Scientist: This site mixes exposed hydrophobic side chains with acidic and polar ones, across strands and loops. How does a nanobody cover the greasy parts while satisfying the polar groups beside them?

The target is a bacterial VOC domain-containing protein: MSLKFSPGKNIAIKVPNHEFEQTVAFYADILGLTRLSLQDVDAVDSVAFEFGDKNLWIDAVDNLSQAEVWLEIATNSIEEAANYLEQKGVSRRDKIEPLPSGLKGFWISSPTNIIHLIHEEPVSR

The starting nanobody is: QVQLVESGGGSVQAGGSLRLSCAASGNTSIIYVMGWFRQAPGKEREGVAALIVADGSTYYADSVKGRFTVSLDNAKNTVYLQMNSLKPEDTALYYCAAAYFVWPKLWFVARNYDYWGQGTQVTVSA

Colleague: Structures and effects on binding are all computed rather than measured, with each verdict reflecting how a structure prediction model rates the interface. Numbering is sequential along each chain, and residues are the binder's unless marked as the target's. Initially CDR3 makes most of the contacts, with W103 and L106 against target W57.

Scientist: What about N27E/Y32L/R111N, spanning CDR1 and CDR3?

Colleague: It is predicted to be tolerated, leaving the working design unchanged. E27 only grazes target R125, and L32 loses tyrosine's hydrogen bond to the target S101 backbone. N111 replaces arginine's salt bridge and hydrogen bonds with a hydrogen bond to target E50.

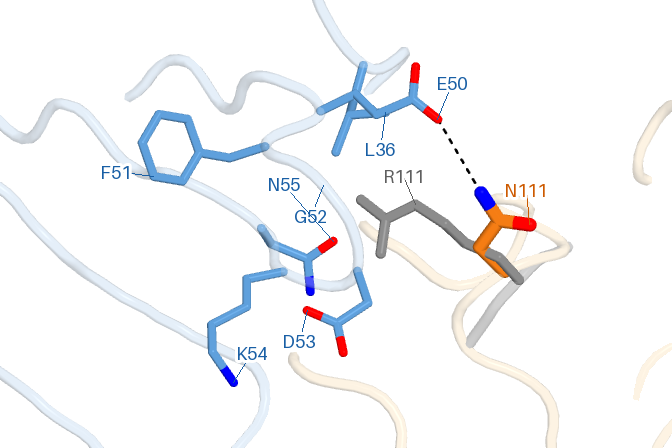
R111N near target E50 and N55, with the old side chain gray, the new orange and target residues blue. Throughout, dashed lines are the polar contacts of just the one model drawn; the description keeps to bonds found in a majority of the models.

Scientist: And I30W, in CDR1?

Colleague: It ranks higher and becomes the working design. Isoleucine touches target P122, whereas tryptophan also covers target N76, E120 and E121. The broad ring plausibly fills this surface better, though contacts shift elsewhere too, with A54 reaching target G102.

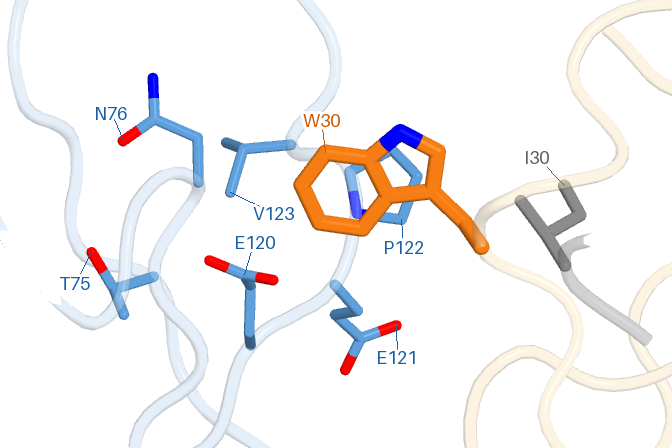
I30W beside target N76, E120, E121 and P122.

Scientist: How does W30Y/V109M/R111K fare?

Colleague: It ranks about level and is not kept. Y30 covers much the same patch and hydrogen bonds to the target N76 backbone. In CDR3, M109 still touches target L36, and K111 preserves the salt bridge to target E50.

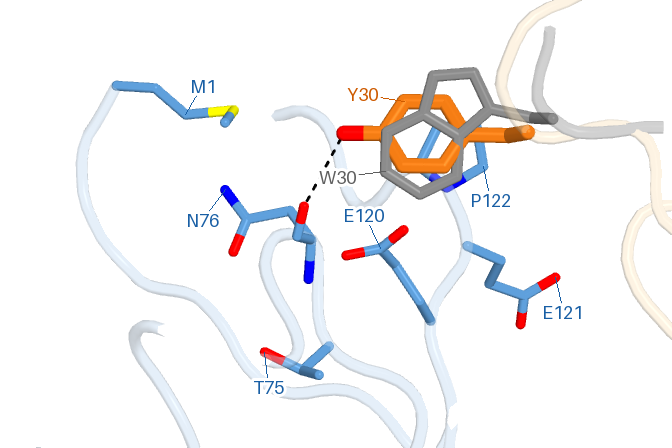
W30Y beside target N76 and P122.

Scientist: What does W30S do?

Colleague: It is predicted to be tolerated, and W30 stays. Serine retains only target P122, so the contacts don't explain why it matches tryptophan when isoleucine does not.

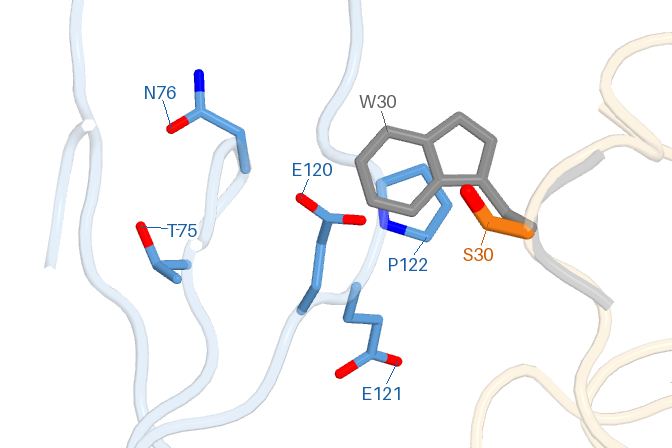
W30S near target E120 and P122.

Scientist: And W30S/F101L/F108H, adding CDR3 mutations?

Colleague: The ranking hardly moves, so none is adopted. S30 skims its patch, and L101 loses target E72 and P100. H108 adds hydrogen bonds to target S37 while staying against target Q39.

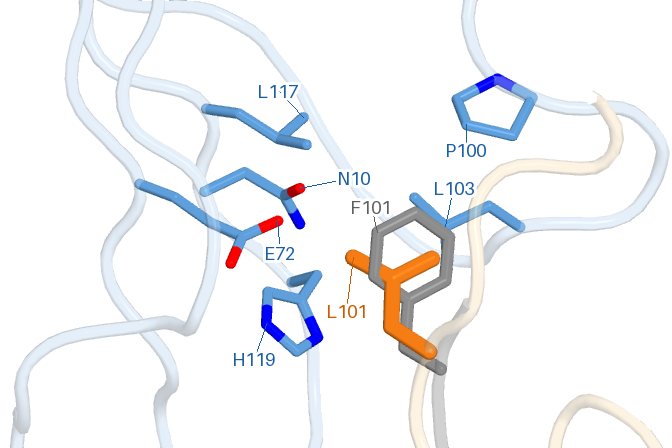
F101L among target E72, P100, L103 and H119.

Scientist: What about F101L alone?

Colleague: It is predicted to be tolerated, without displacing F101. Leucine keeps target L103 and H119, and its backbone hydrogen bonds to target K9. A smaller hydrophobe apparently suffices in this background.

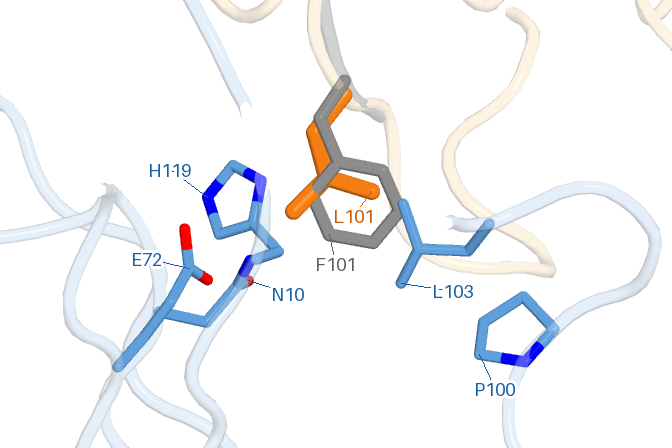
F101L near target L103 and H119.

Scientist: And W30K?

Colleague: It ranks alongside the working design, which stands. Lysine lies against target E120 and P122 and hydrogen bonds to the target N76 backbone, but forms no salt bridge with the nearby glutamates.

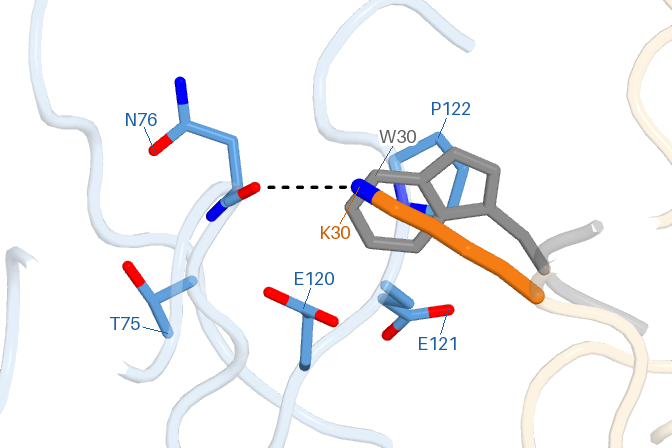
W30K beside target N76, E120 and P122.

Scientist: What happens with Y100E, in CDR3?

Colleague: It is predicted to destabilize the complex and is dropped. Tyrosine rests on target E121 and P122. Glutamate keeps the proline contact but brings negative charge close to target E121, so repulsion is a likely cause. Neighbouring F101 also loses target P100.

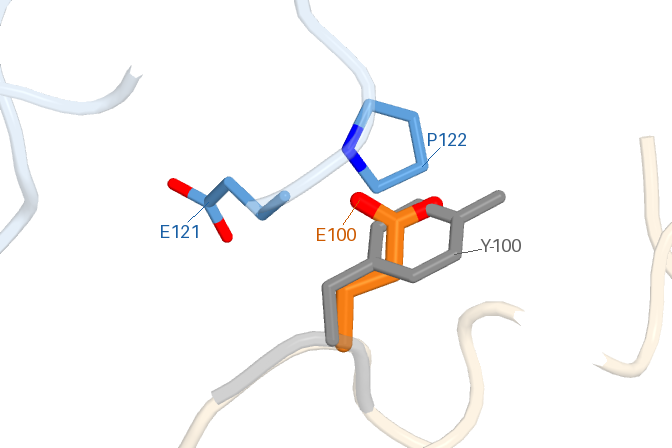
Y100E beside target E121 and P122.

Scientist: And R111N by itself?

Colleague: This candidate ranks about the same, so R111 stays. Asparagine gives up the salt bridge to target E50 and hydrogen bonds to target K54 and N55. Such polar contacts may barely repay the cost of shedding water.

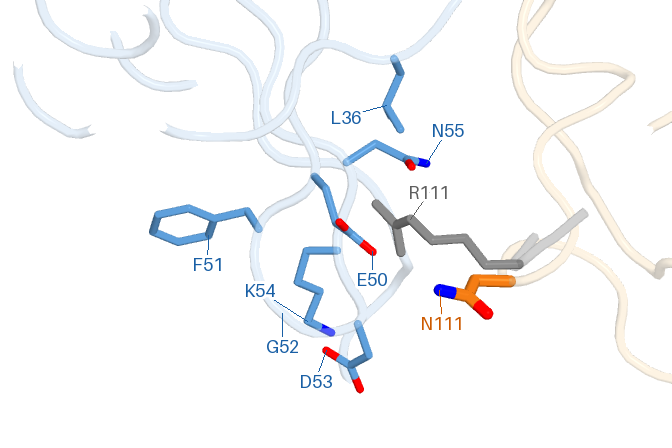
R111N near target E50, K54 and N55.

Scientist: What if W30G removes that side chain?

Colleague: It is predicted to be tolerated, though not adopted. Glycine merely brushes target P122, which cautions against explaining tryptophan's earlier gain by coverage alone.

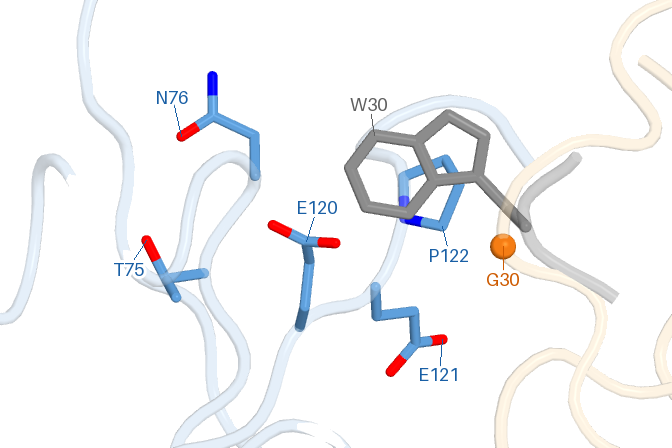
W30G near target N76 and P122.

Scientist: How about D55N/S57T/W103H, across CDR2 and CDR3?

Colleague: It is predicted to be advantageous, and all three enter the working design. Binder N55 keeps the hydrogen bond to target S101 without aspartate's charge, and T57 just reaches that serine. H103 stays on target W57 but leaves target P100, W107 and L117. Meanwhile K105 moves onto target W57, losing its backbone hydrogen bond to target Q39. No single mutation can take the credit.

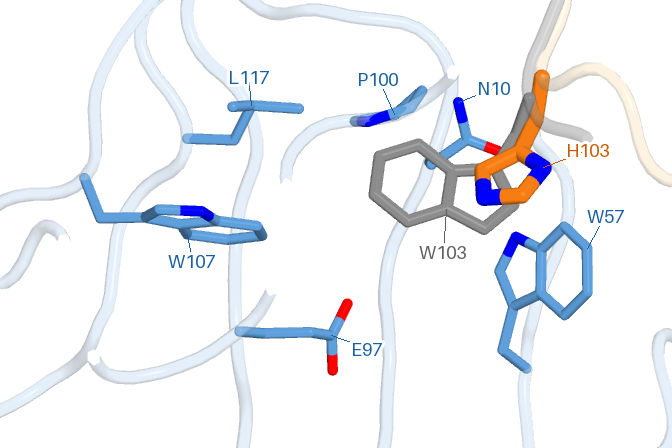
W103H among target W57, P100, W107 and L117.

Scientist: And N55G in the binder?

Colleague: It ranks lower, so asparagine stays. Glycine loses the hydrogen bond to target S101 that both aspartate and asparagine make, suggesting that this bond helps seat CDR2. Added flexibility could also matter.

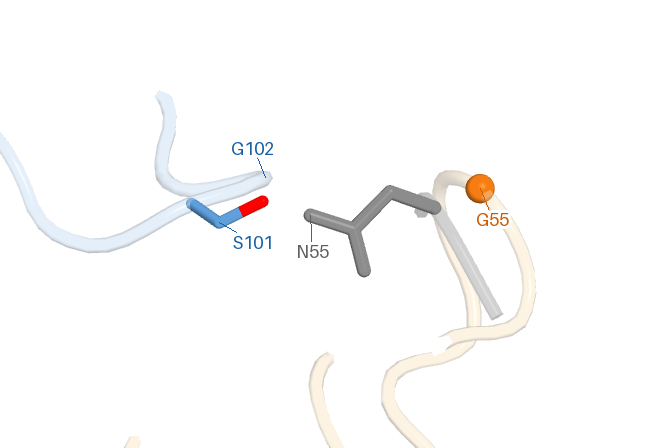
Binder N55G near target S101 and G102.

Scientist: What does F108T do in CDR3?

Colleague: It is predicted to stabilize the complex and is carried forward. Phenylalanine here lies against target S37 and L38, whereas threonine contacts and hydrogen bonds to target Q39. K105 also regains its backbone bond to that glutamine. A small polar residue may let the two loops pair more closely.

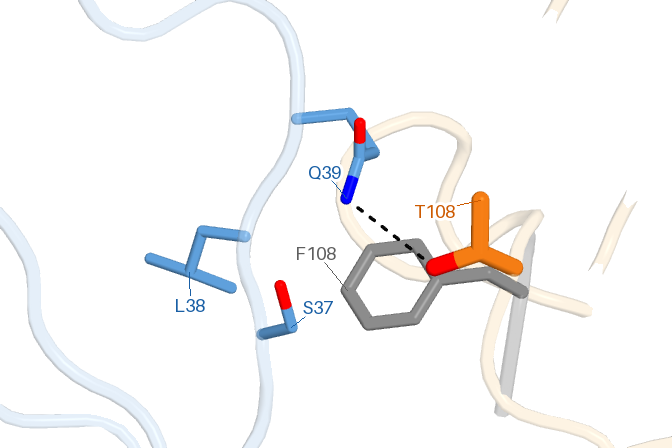
F108T beside target S37, L38 and Q39.

Scientist: And W30S/N55D/F101L?

Colleague: That combination is predicted to be damaging and is set aside. S30 hydrogen bonds to target E120 but covers less surface, D55 adds a bond to the target G102 backbone, and L101 loses target K9, E72 and P100. Since W30S and F101L are tolerated earlier, the restored charge or the changed background may be responsible, but neither is isolated.

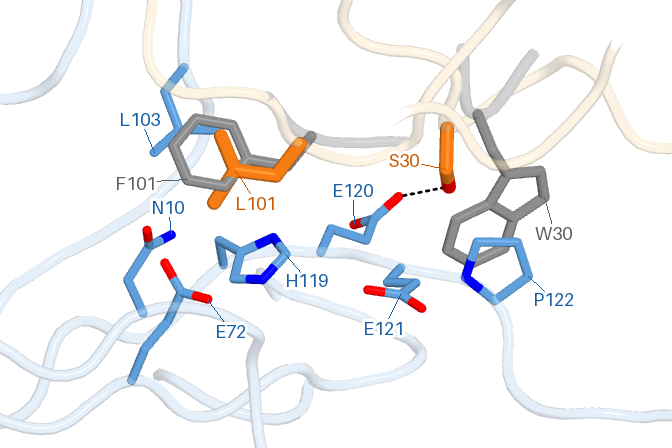
F101L and W30S with target E72, L103, H119, E120 and P122.

Scientist: What about N112D, in CDR3?

Colleague: It ranks roughly even and is not kept. Aspartate preserves the hydrogen bonds to target K9 and N55 and adds packing against that lysine. R111 loses its salt bridge to target E50, with no evident net cost.

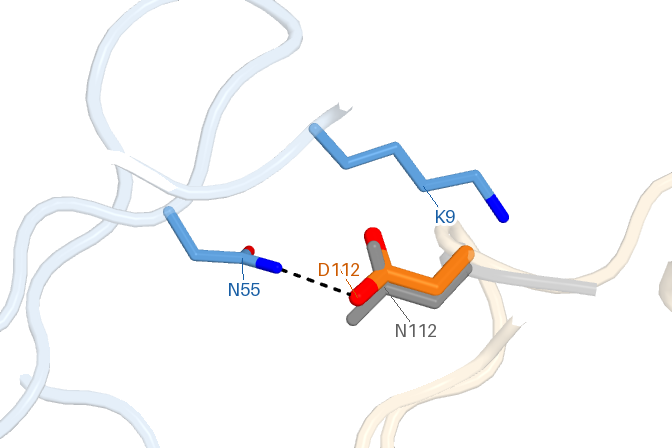
N112D beside target K9 and N55.

Scientist: And R111G?

Colleague: It is predicted to be tolerated, leaving the working design as it is. Glycine forfeits all of arginine's contacts with target E50, K54 and N55. Together with the asparagine and lysine variants, this suggests that the network contributes little.

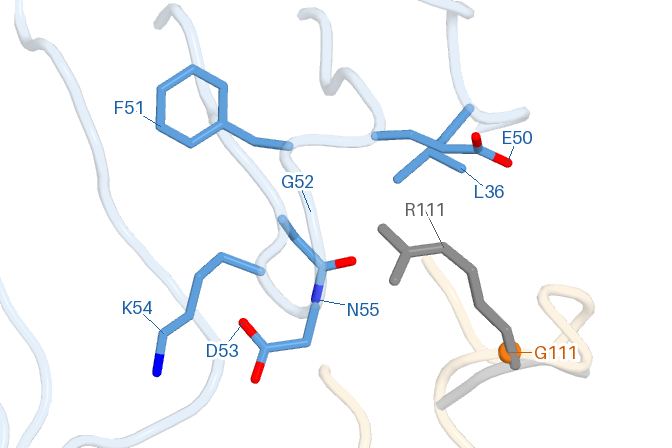
R111G near target E50, K54 and N55.

Scientist: How does I52F/Y100R/H103N, in CDR2 and CDR3, fare?

Colleague: It ranks far lower and is discarded. Beforehand, I52 grazes target S101 and G102, Y100 covers target E121 and P122, and H103 meets target W57. The mutant cannot be placed reliably, so crowding or lost ring packing are only guesses.

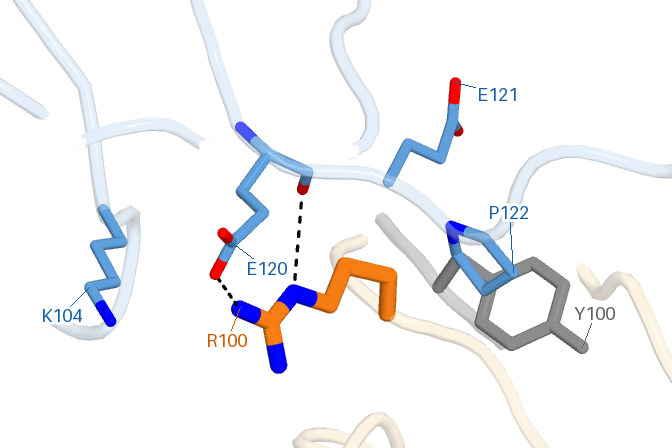
Y100R with target E120, E121 and P122.

Scientist: And W30N/L106Y/N112Y, in CDR1 and CDR3?

Colleague: It is predicted to be severely damaging and is rejected. No dependable binding geometry emerges from which to read new contacts. L106 normally nestles among target L36, L38, N55 and W57, and N112 bonds to target K9 and N55. Since position 30 accepts varied residues, the bulky tyrosines are likelier culprits, though neither is tested alone.

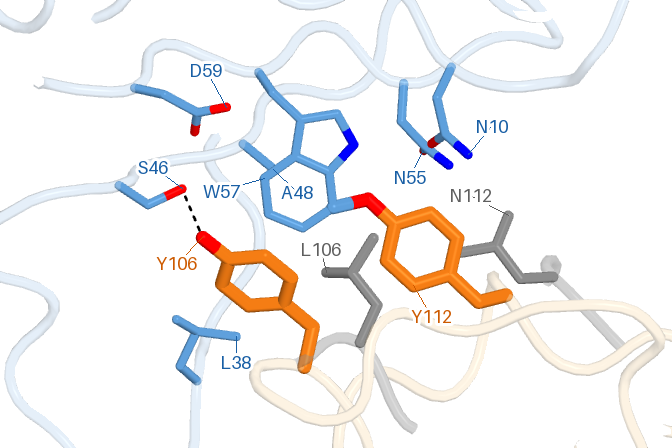
L106Y and N112Y with target L38, N55 and W57.

Scientist: Which design comes out best overall?

Colleague: The one carrying I30W/D55N/S57T/W103H/F108T, which ranks far higher than the start and has a confidently predicted interface: QVQLVESGGGSVQAGGSLRLSCAASGNTSWIYVMGWFRQAPGKEREGVAALIVANGTTYYADSVKGRFTVSLDNAKNTVYLQMNSLKPEDTALYYCAAAYFVHPKLWTVARNYDYWGQGTQVTVSA

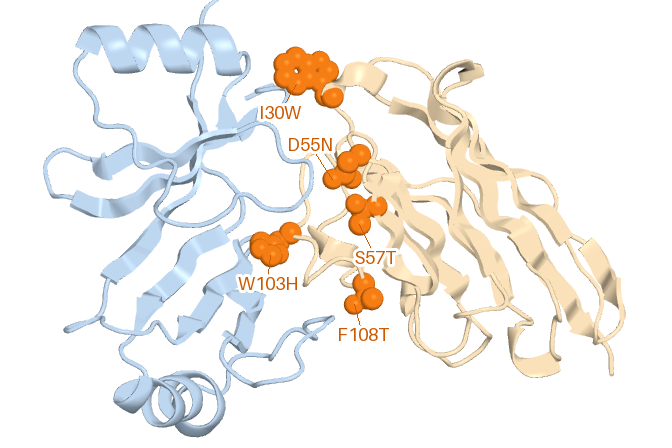
The final complex, target pale blue and binder pale orange, with side chains that differ from the start as orange spheres.

Scientist: So what does this target want from a binder?

Colleague: The predictions favor a CDR3 that covers the hydrophobic surface, with H103 and L106 on target W57, a hydrophobe at 101 on target L103 and H119, and Y100 on target E121 and P122. Around that, they favor compact, neutral hydrogen bonders: T108 for target Q39 and binder N55 for target S101. Tryptophan ranks above isoleucine at 30, although that position and 111 are otherwise permissive.

They disfavor negative charge at 100 and removing the side chain at binder position 55. Combinations that enlarge 106 and 112, or replace the rings at 100 and 103 while enlarging 52, fare worst. Mutations tolerated in one background need checking again in another.